The starting design is an 85-residue minibinder that rests its first and third helices against strands and loops of the target, a DUF4822 domain-containing protein from Levilactobacillus. All structures and binding effects described here are computed, not measured.

Target sequence: MRHKFIASLLVLGSLGLGTTTLSNTSAQAASWHKGAPKIARGTWGDKDFLKGHMGVDMMISKKLLVLDDNDPHLSHLRYKKVGHRRYKFRGYEFELRKNQSMPTMHFINKHHVTFKLYGHKFSLYK

Starting design: DRRERRRRFQRLEGEMNGLWAFLDRLLQNPPDGDAIQEFEEALEPFREKMERILAGIEDTEKAERFERKFRFFERVYDLFLAARQ

The two are predicted to dock like this:
């Protein structure tokens, strides 16, 4: 019955499977790379997470960038370097059903990232 | 008793962080079905334990925050499954 989920995605998407469209859009900006830089990958949380409490706020993998507190949830993740330890991310946003970019993320070091989203400043640790 | 409830909650937090570490490994390295089954076998009893421990917590804001974070964890897992294909 997992085939039912696949068929449902086809029916809902009707536009040739959203994921297929993303994977075939090689004509996008030349500076974008598939995945995520190694420094970004992992689970990121606030200061409570550093203290050993439950507090993961963001997860980044080669394919996904997911923020807690709703949006964005990006698949088919791509990135480009825009400065020293500064990256922009882009992907397919599931709820909006369109490509969306993140604001620039600054990886202060291997364990600390900052960025601004919707006027709010994030400071997360791993 | 109050001290014991605090210790149980702290252990629950540690278990949640362990599940995150497990999920992170699944996300970084394409898993076989054995790894996914192992993860789901760990998740099943955790959900029951979480509900029991959180029901005993007087601080409802703390319990609600934990539940929101667990829903976020579940969402990430669902997105991983959807993107796995």
């Amino acid at each position: 019955m997992r085939h039912k989920f696949i068929a449902s995605l086809l029916v809902l998407g009707s536009l040739g499977l959203g994921t297929t469209t993303l994977s075939n859009t090689s004509a996008q900006a030349a500076s974008w790379h598939k995945g995520a830089p190694k420094i970004a990958r992992g689970t990121w949380g606030d200061k409570d997470f550093l203290k050993g409490h439950m507090g993961v706020d963001m997860m980044i993998s080669k394919k996904l960038l997911v923020l807690d507190d709703n949006d964005p949830h990006l698949s088919h993740l791509r990135y480009k370097k825009v400065g020293h330890r500064r990256y922009k991310f882009r992907g397919y946003e599931f709820e909006l059903r369109k490509n969306q970019s993140m604001p620039t993320m600054h990886f202060i070091n291997k364990h600390h990232v900052t960025f601004k989203l919707y006027g709010h400043k994030f400071s997360l640790y791993k | 008793d109050r001290r014991e409830r605090r210790r149980r909650f702290q252990r629950l937090e540690g278990e949640m962080n362990g599940l995150w570490a497990f999920l992170d490994r699944l996300l970084q390295n394409p898993p076989d079905g054995d790894a996914i089954q192992e993860f789901e076998e760990a998740l099943e009893p955790f959900r029951e334990k979480m509900e029991r421990i959180l029901a005993g917590i007087e601080d409802t804001e703390k319990a609600e925050r934990f539940e929101r974070k667990f829903r976020f964890f579940e969402r990430v897992y669902d997105l991983f499954l959807a993107a796995r294909q």

The binder's first helix runs from the target loop containing Gly52, His53 and Met54 toward target Met59 and Ser61. Its third helix meets the same loop and continues across target Asp57, Val66, Asp68 and His73.

What does K69I, in the third helix, do? The calculation strongly disfavors it. Binder Lys69 forms salt bridges with target Asp57 and Asp68, hydrogen-bonds to the Val56 backbone and lies against Met54 and Gly55. Isoleucine offers neither charge nor a side-chain hydrogen bond, which probably explains why the variant cannot be placed reliably. Lysine stays.

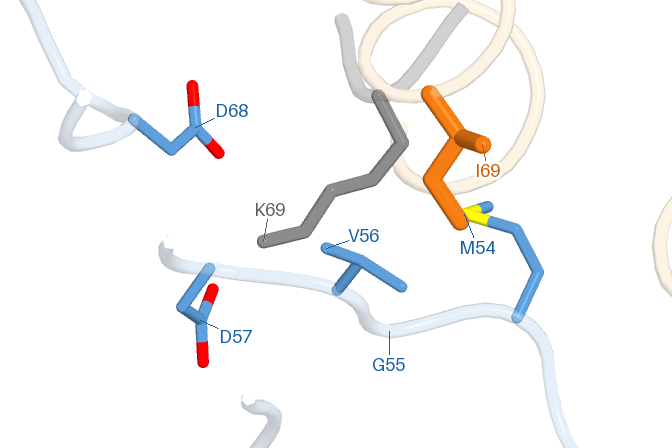
K69I is overlaid on the earlier pose, with the old side chain gray, the new one orange, and target Met54, Gly55, Val56, Asp57 and Asp68 blue. The close-ups each come from a single predicted structure, whose polar contacts are dashed; the text goes by what most predictions agree on, which may be fewer bonds.

How does A82R, near the end of that helix, fare? The modelled interface improves, and this variant becomes the running best. Binder Ala82 has no consistent partner, whereas arginine reaches target Phe94. Its long chain and flat, charged tip suit an aromatic ring, a plausible source of the gain.

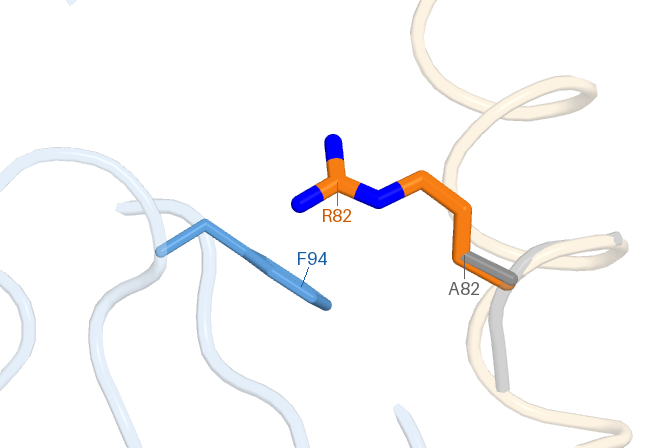
A82R is shown with target Phe94.

What follows from W20F/A83V, in the first and third helices? The modelled interaction gets much stronger, and both substitutions join A82R in the running best. Binder Trp20 touches target Thr43, Val56 and Met59, and the smaller phenylalanine keeps the last two. Binder Val83 retains alanine's contact with target Leu64 and adds Lys63.

Nearby, binder Asp24 now hydrogen-bonds to target Thr43 instead of simply resting on it. Binder Leu23 and Lys69 gain packing against target Met59 and Val56, respectively, while binder Arg65 loses its salt bridge to target Asp46. The helices may be settling more snugly, but neither substitution can be credited alone.

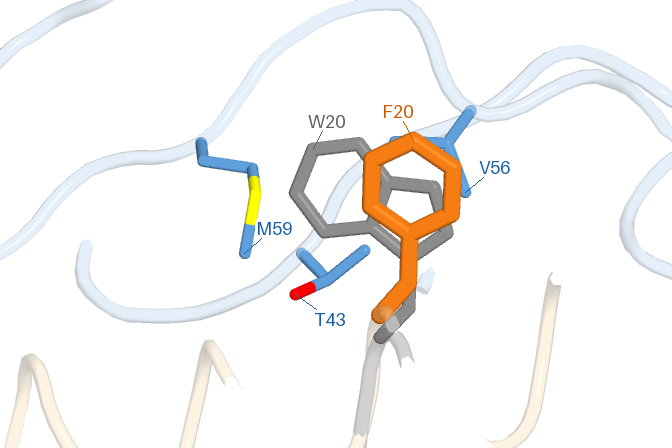
W20F is shown with target Thr43, Val56 and Met59.

Does R68Q, in the third helix, make a difference? It is predicted to destabilize the complex greatly and is dropped. Binder Arg68 has no regular contact with the target, yet the glutamine variant has no dependable placement. The contacts do not explain this.

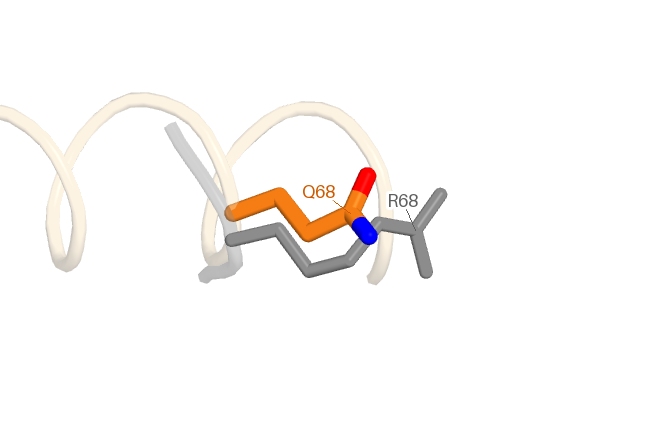
R68Q is overlaid on the earlier pose, with no target residue close enough to draw.

What about N17M, in the first helix? The modelled interface deteriorates sharply, so asparagine remains. Binder Asn17 touches target Phe49 and hydrogen-bonds to the backbone of Gly52 and His53. Methionine lies against Phe49 and Gly52 without those bonds, and binder Glu13 loses its bond to the target Met54 backbone. Contacts gained elsewhere, including binder Phe20 against target Phe49, apparently cannot replace this polar hold on the loop.

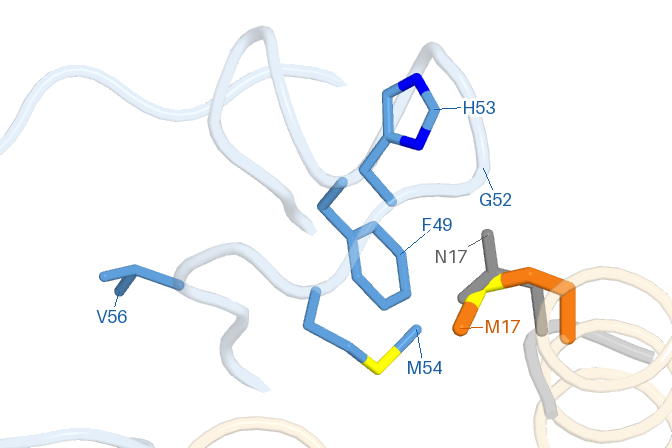
N17M is shown with target Phe49, Gly52, His53, Met54 and Val56.

How is E61A, early in the third helix, received? It is computed to be highly unfavorable and is not kept. The variant finds no convincing position, although binder Glu61 has no steady target partner. A role within the binder is possible, but the interface gives no explanation.

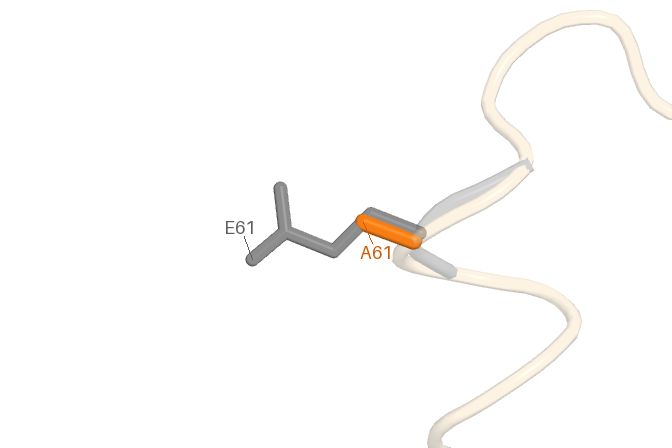
E61A is overlaid on the earlier pose, with no target residue within drawing range.

What happens with R68Q/R75A, which replaces two third-helix arginines? The pair is strongly disfavored by the calculation and is set aside. Alanine cannot reproduce binder Arg75's salt bridge to target Glu95 and is probably too short to reach His73. The binder's placement becomes uncertain, but R68Q does that alone, so this variant says little about position 75.

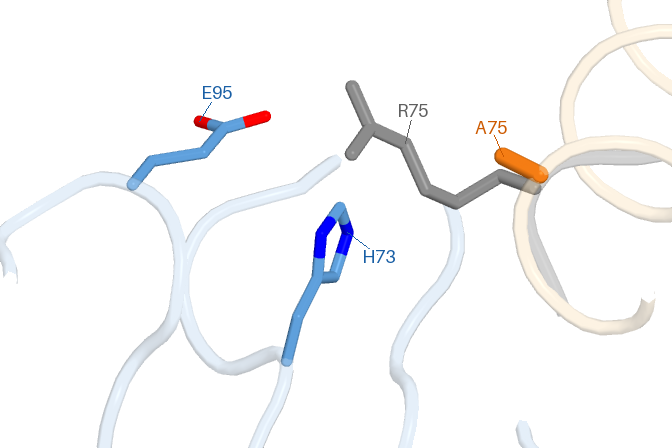
R75A is overlaid on the earlier pose beside target His73 and Glu95.

And R8A, early in the first helix? The modelled interaction is essentially unchanged, and the running best keeps arginine. Neither side chain engages the target consistently, which fits a neutral result.

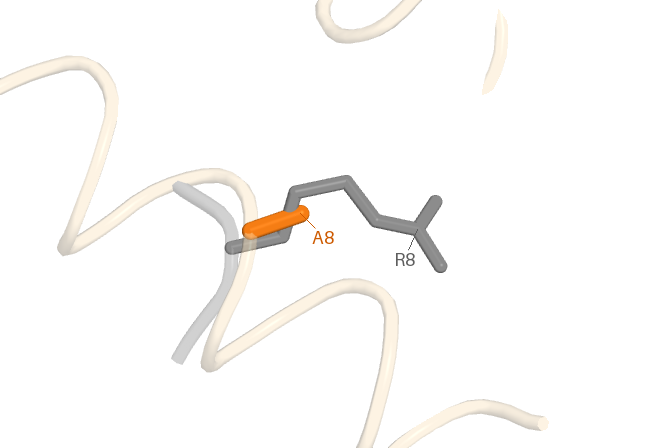
R8A is shown with no target residue near enough to draw.

What is the effect of E40A, in the second helix? The calculation disfavors it heavily, and glutamate stays. Binder Glu40 makes no lasting target contact, so the contacts cannot account for the variant's lack of a well-defined binding mode.

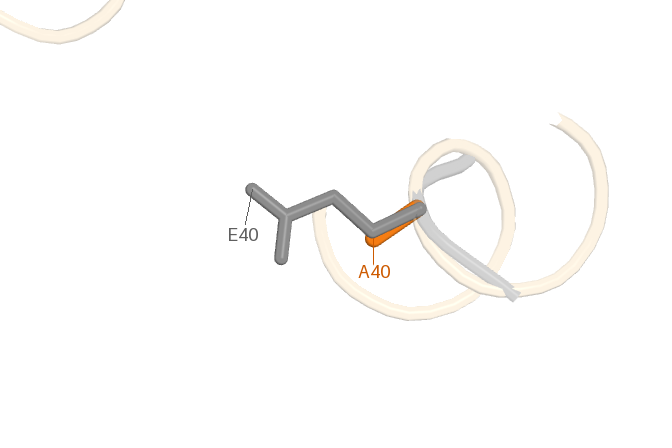
E40A is overlaid on the earlier pose, with no target residue close enough to appear.

How does F9L, in the first helix, compare with the running best? It is predicted to destabilize the complex severely and is discarded. Binder Phe9 leans on target Met54, and with leucine no reliable arrangement emerges. Aromatic rings pair well with methionine sulfur, and a smaller aliphatic group may be a poor substitute.

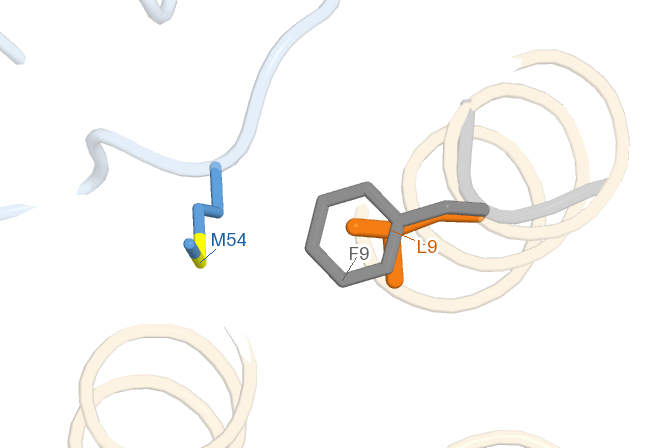
F9L is overlaid on the earlier pose beside target Met54.

What does R75A do by itself? It too is computed to be very unfavorable, so arginine is retained. The binder again lacks a trustworthy placement, this time with its Arg68 intact. That suggests binder Arg75's contacts with target Glu95 and His73 matter in their own right.

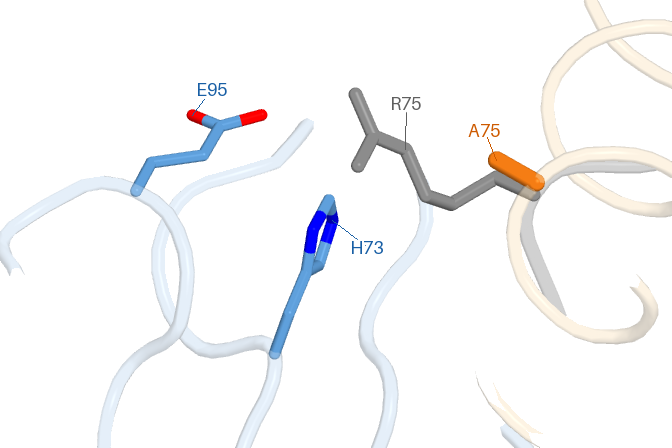
R75A alone is overlaid on the earlier pose near target His73 and Glu95.

Where does E13W/K69W, in the first and third helices, lead? The modelled interaction gets far weaker, and neither substitution is kept. Binder Glu13 hydrogen-bonds to target His53 and the Met54 backbone, while binder Lys69 pairs with target Asp57 and Asp68. Bulky, uncharged tryptophans seem ill suited to these roles, and no credible pose results, though their separate effects are unknown.

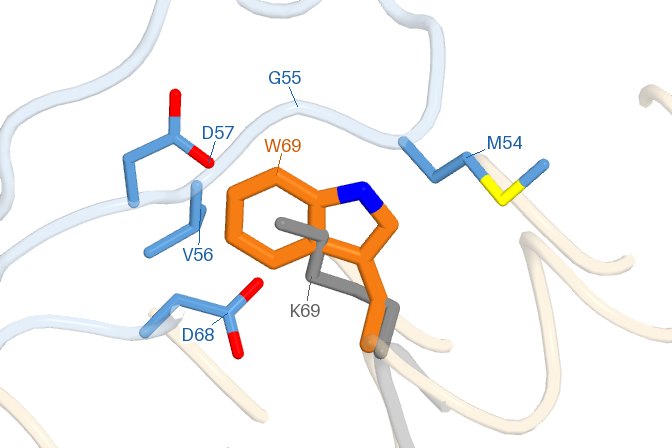
K69W is overlaid on the earlier pose with target Met54, Gly55, Val56, Asp57 and Asp68.

What comes of N17M/P45A, which includes a second-helix substitution? The modelled interface deteriorates markedly, leaving the running best in place. Binder Met17 touches target Phe49 and Met54 but lacks asparagine's backbone bonds, and binder Arg75 loses its salt bridge to target Glu95. Binder position 45 has no steady target contact in either form, so N17M is the likelier cause.

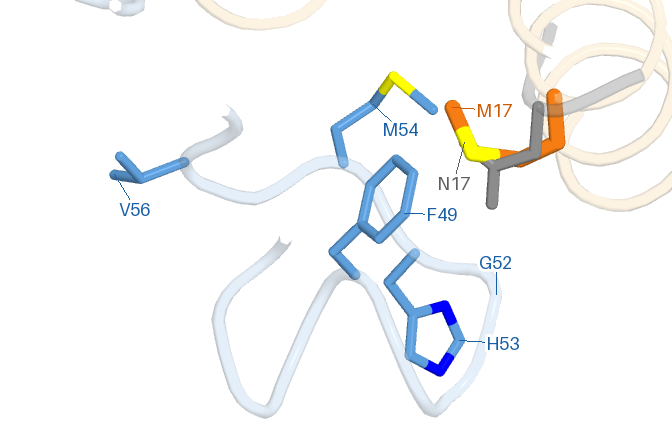
N17M, from N17M/P45A, is shown with target Phe49, Gly52, His53, Met54 and Val56.

And R5K/N17M, both in the first helix? The calculation strongly disfavors this pair as well, and it is dropped. Neither arginine nor lysine at binder position 5 holds the target. Binder Met17 now meets target Phe49, His53 and Val56, while binder Glu13 again loses its bond to the target Met54 backbone. Methionine's neighbors vary between variants, but asparagine's hydrogen bonds are always missing, pointing to a shared cause.

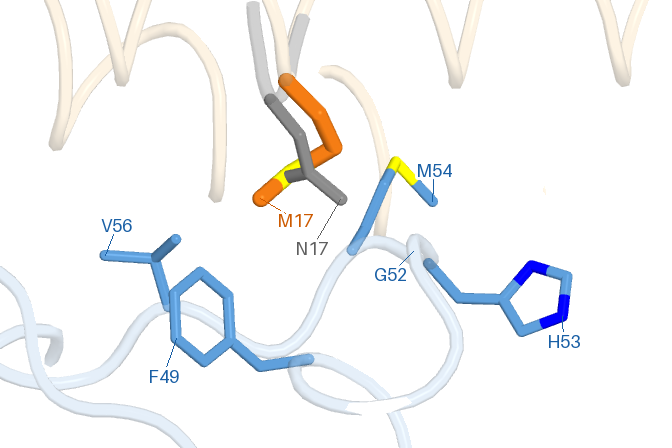
N17M, from R5K/N17M, is shown with target Phe49, Gly52, His53, Met54 and Val56.

What does G14A, in the first helix, change? It is predicted to destabilize the complex greatly, so glycine stays. Binder Gly14 only grazes target Gly52, and the alanine variant cannot be positioned with confidence. Alanine generally suits helices, but there may be no room for its methyl group beside this loop.

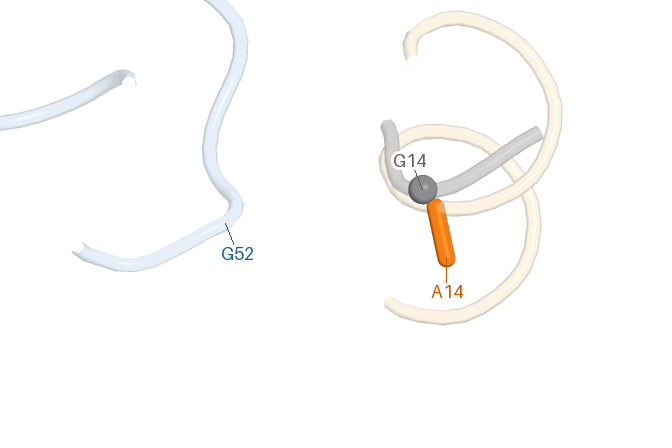
G14A is overlaid on the earlier pose beside target Gly52.

How does F72M/L79S, in the third helix, turn out? The modelled interaction gets much weaker, and the pair is rejected. Binder Phe72 spans target Val56, Asp57, Val66, Leu67 and Asp68, whereas methionine reaches only Val66 and Asp69. Binder Leu79 covers target Leu64, Val66, His73 and Phe94, which serine trades for a hydrogen bond to His73. Contacts along the first helix also rearrange. Lost hydrophobic coverage is a likely cause, though the two contributions cannot be separated.

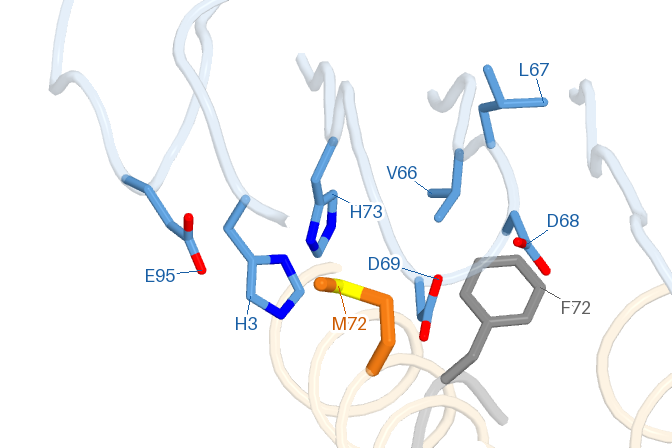
F72M is shown with target residues including Val66, Leu67, Asp68, Asp69 and His73.

What about L27N/R82E, late in the first and third helices? It is computed to be highly unfavorable and is not carried forward. Binder Leu27 rests on target Met59, and binder Arg82 on target Phe94. The variant has no reliable pose, perhaps because a polar amide suits methionine poorly, because a carboxylate suits an aromatic face poorly, or both.

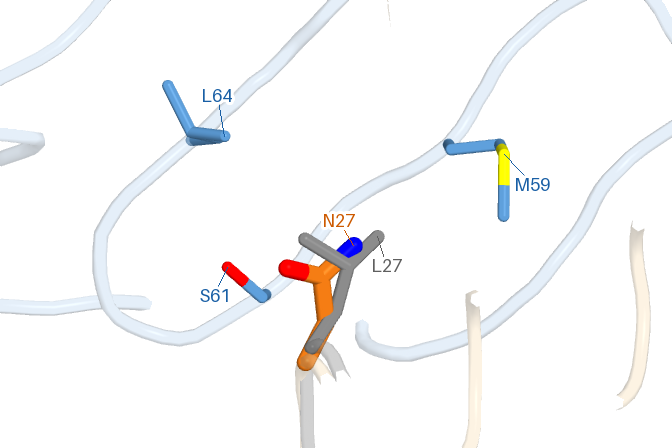
L27N is overlaid on the earlier pose with target Met59, Ser61 and Leu64.

What does D24F, in the first helix, bring? The modelled interface deteriorates sharply, and aspartate remains. Binder Asp24 touches target Gly42 and hydrogen-bonds to Thr43. Phenylalanine instead lies among target Met59, Ile60, Ser61, Leu64 and Val66, and the binder shifts. Binder Gln28 gains hydrogen bonds, but binder Asn17, Phe20 and Leu23 lose their respective links to target Gly52, Val56 and Met59. The new packing seems to come at the expense of the wider fit.

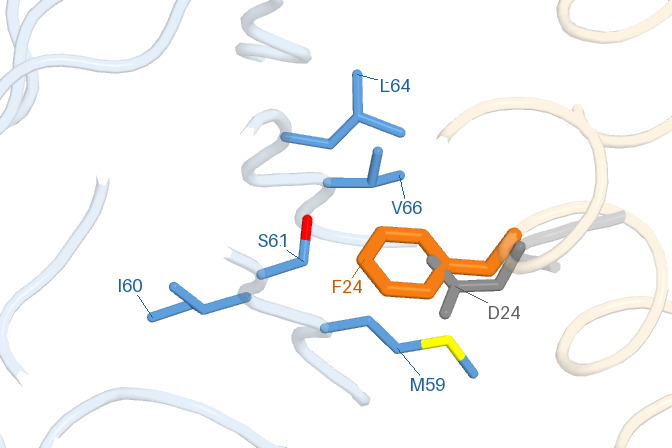
D24F is shown with the old binder overlaid on the new pose, beside target Met59, Ile60, Ser61, Leu64 and Val66.

The best design overall carries W20F/A82R/A83V. The calculation strongly favors it over the start and predicts its interface with confidence.

Final design: DRRERRRRFQRLEGEMNGLFAFLDRLLQNPPDGDAIQEFEEALEPFREKMERILAGIEDTEKAERFERKFRFFERVYDLFLRVRQ

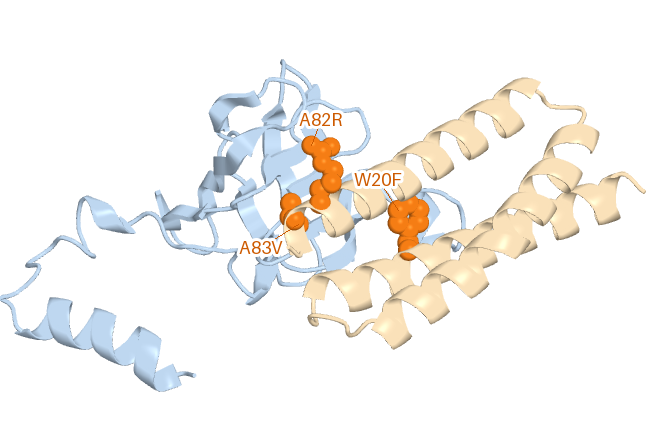
The whole final complex is shown with the target pale blue, the binder pale orange and the side chains of W20F/A82R/A83V as orange spheres.

At the target's Gly52 to Met54 loop, the predictions favor hydrogen-bonding side chains at binder positions 13 and 17, glycine at 14 and an aromatic ring at 9. Over the target's strands they favor broad hydrophobic coverage, with binder Phe20, Leu23 and Leu27 around target Met59, and binder Phe72, Val76, Leu79 and Val83 along target Val66 and Leu64. Support for these comes from contacts and paired substitutions only. Small, polar binder Asp24 suits target Thr43. Long, positive side chains are favored at binder position 69 for target Asp57 and Asp68, at 75 for target Glu95 and His73, and at 82 for target Phe94.

The predictions argue against exchanging the binder's polar anchors for hydrophobic groups, even when new packing appears, and against making its hydrophobic contacts polar. They also favor keeping binder Glu40, Glu61 and Arg68, a reminder that a residue with no steady target contact is not necessarily free to change.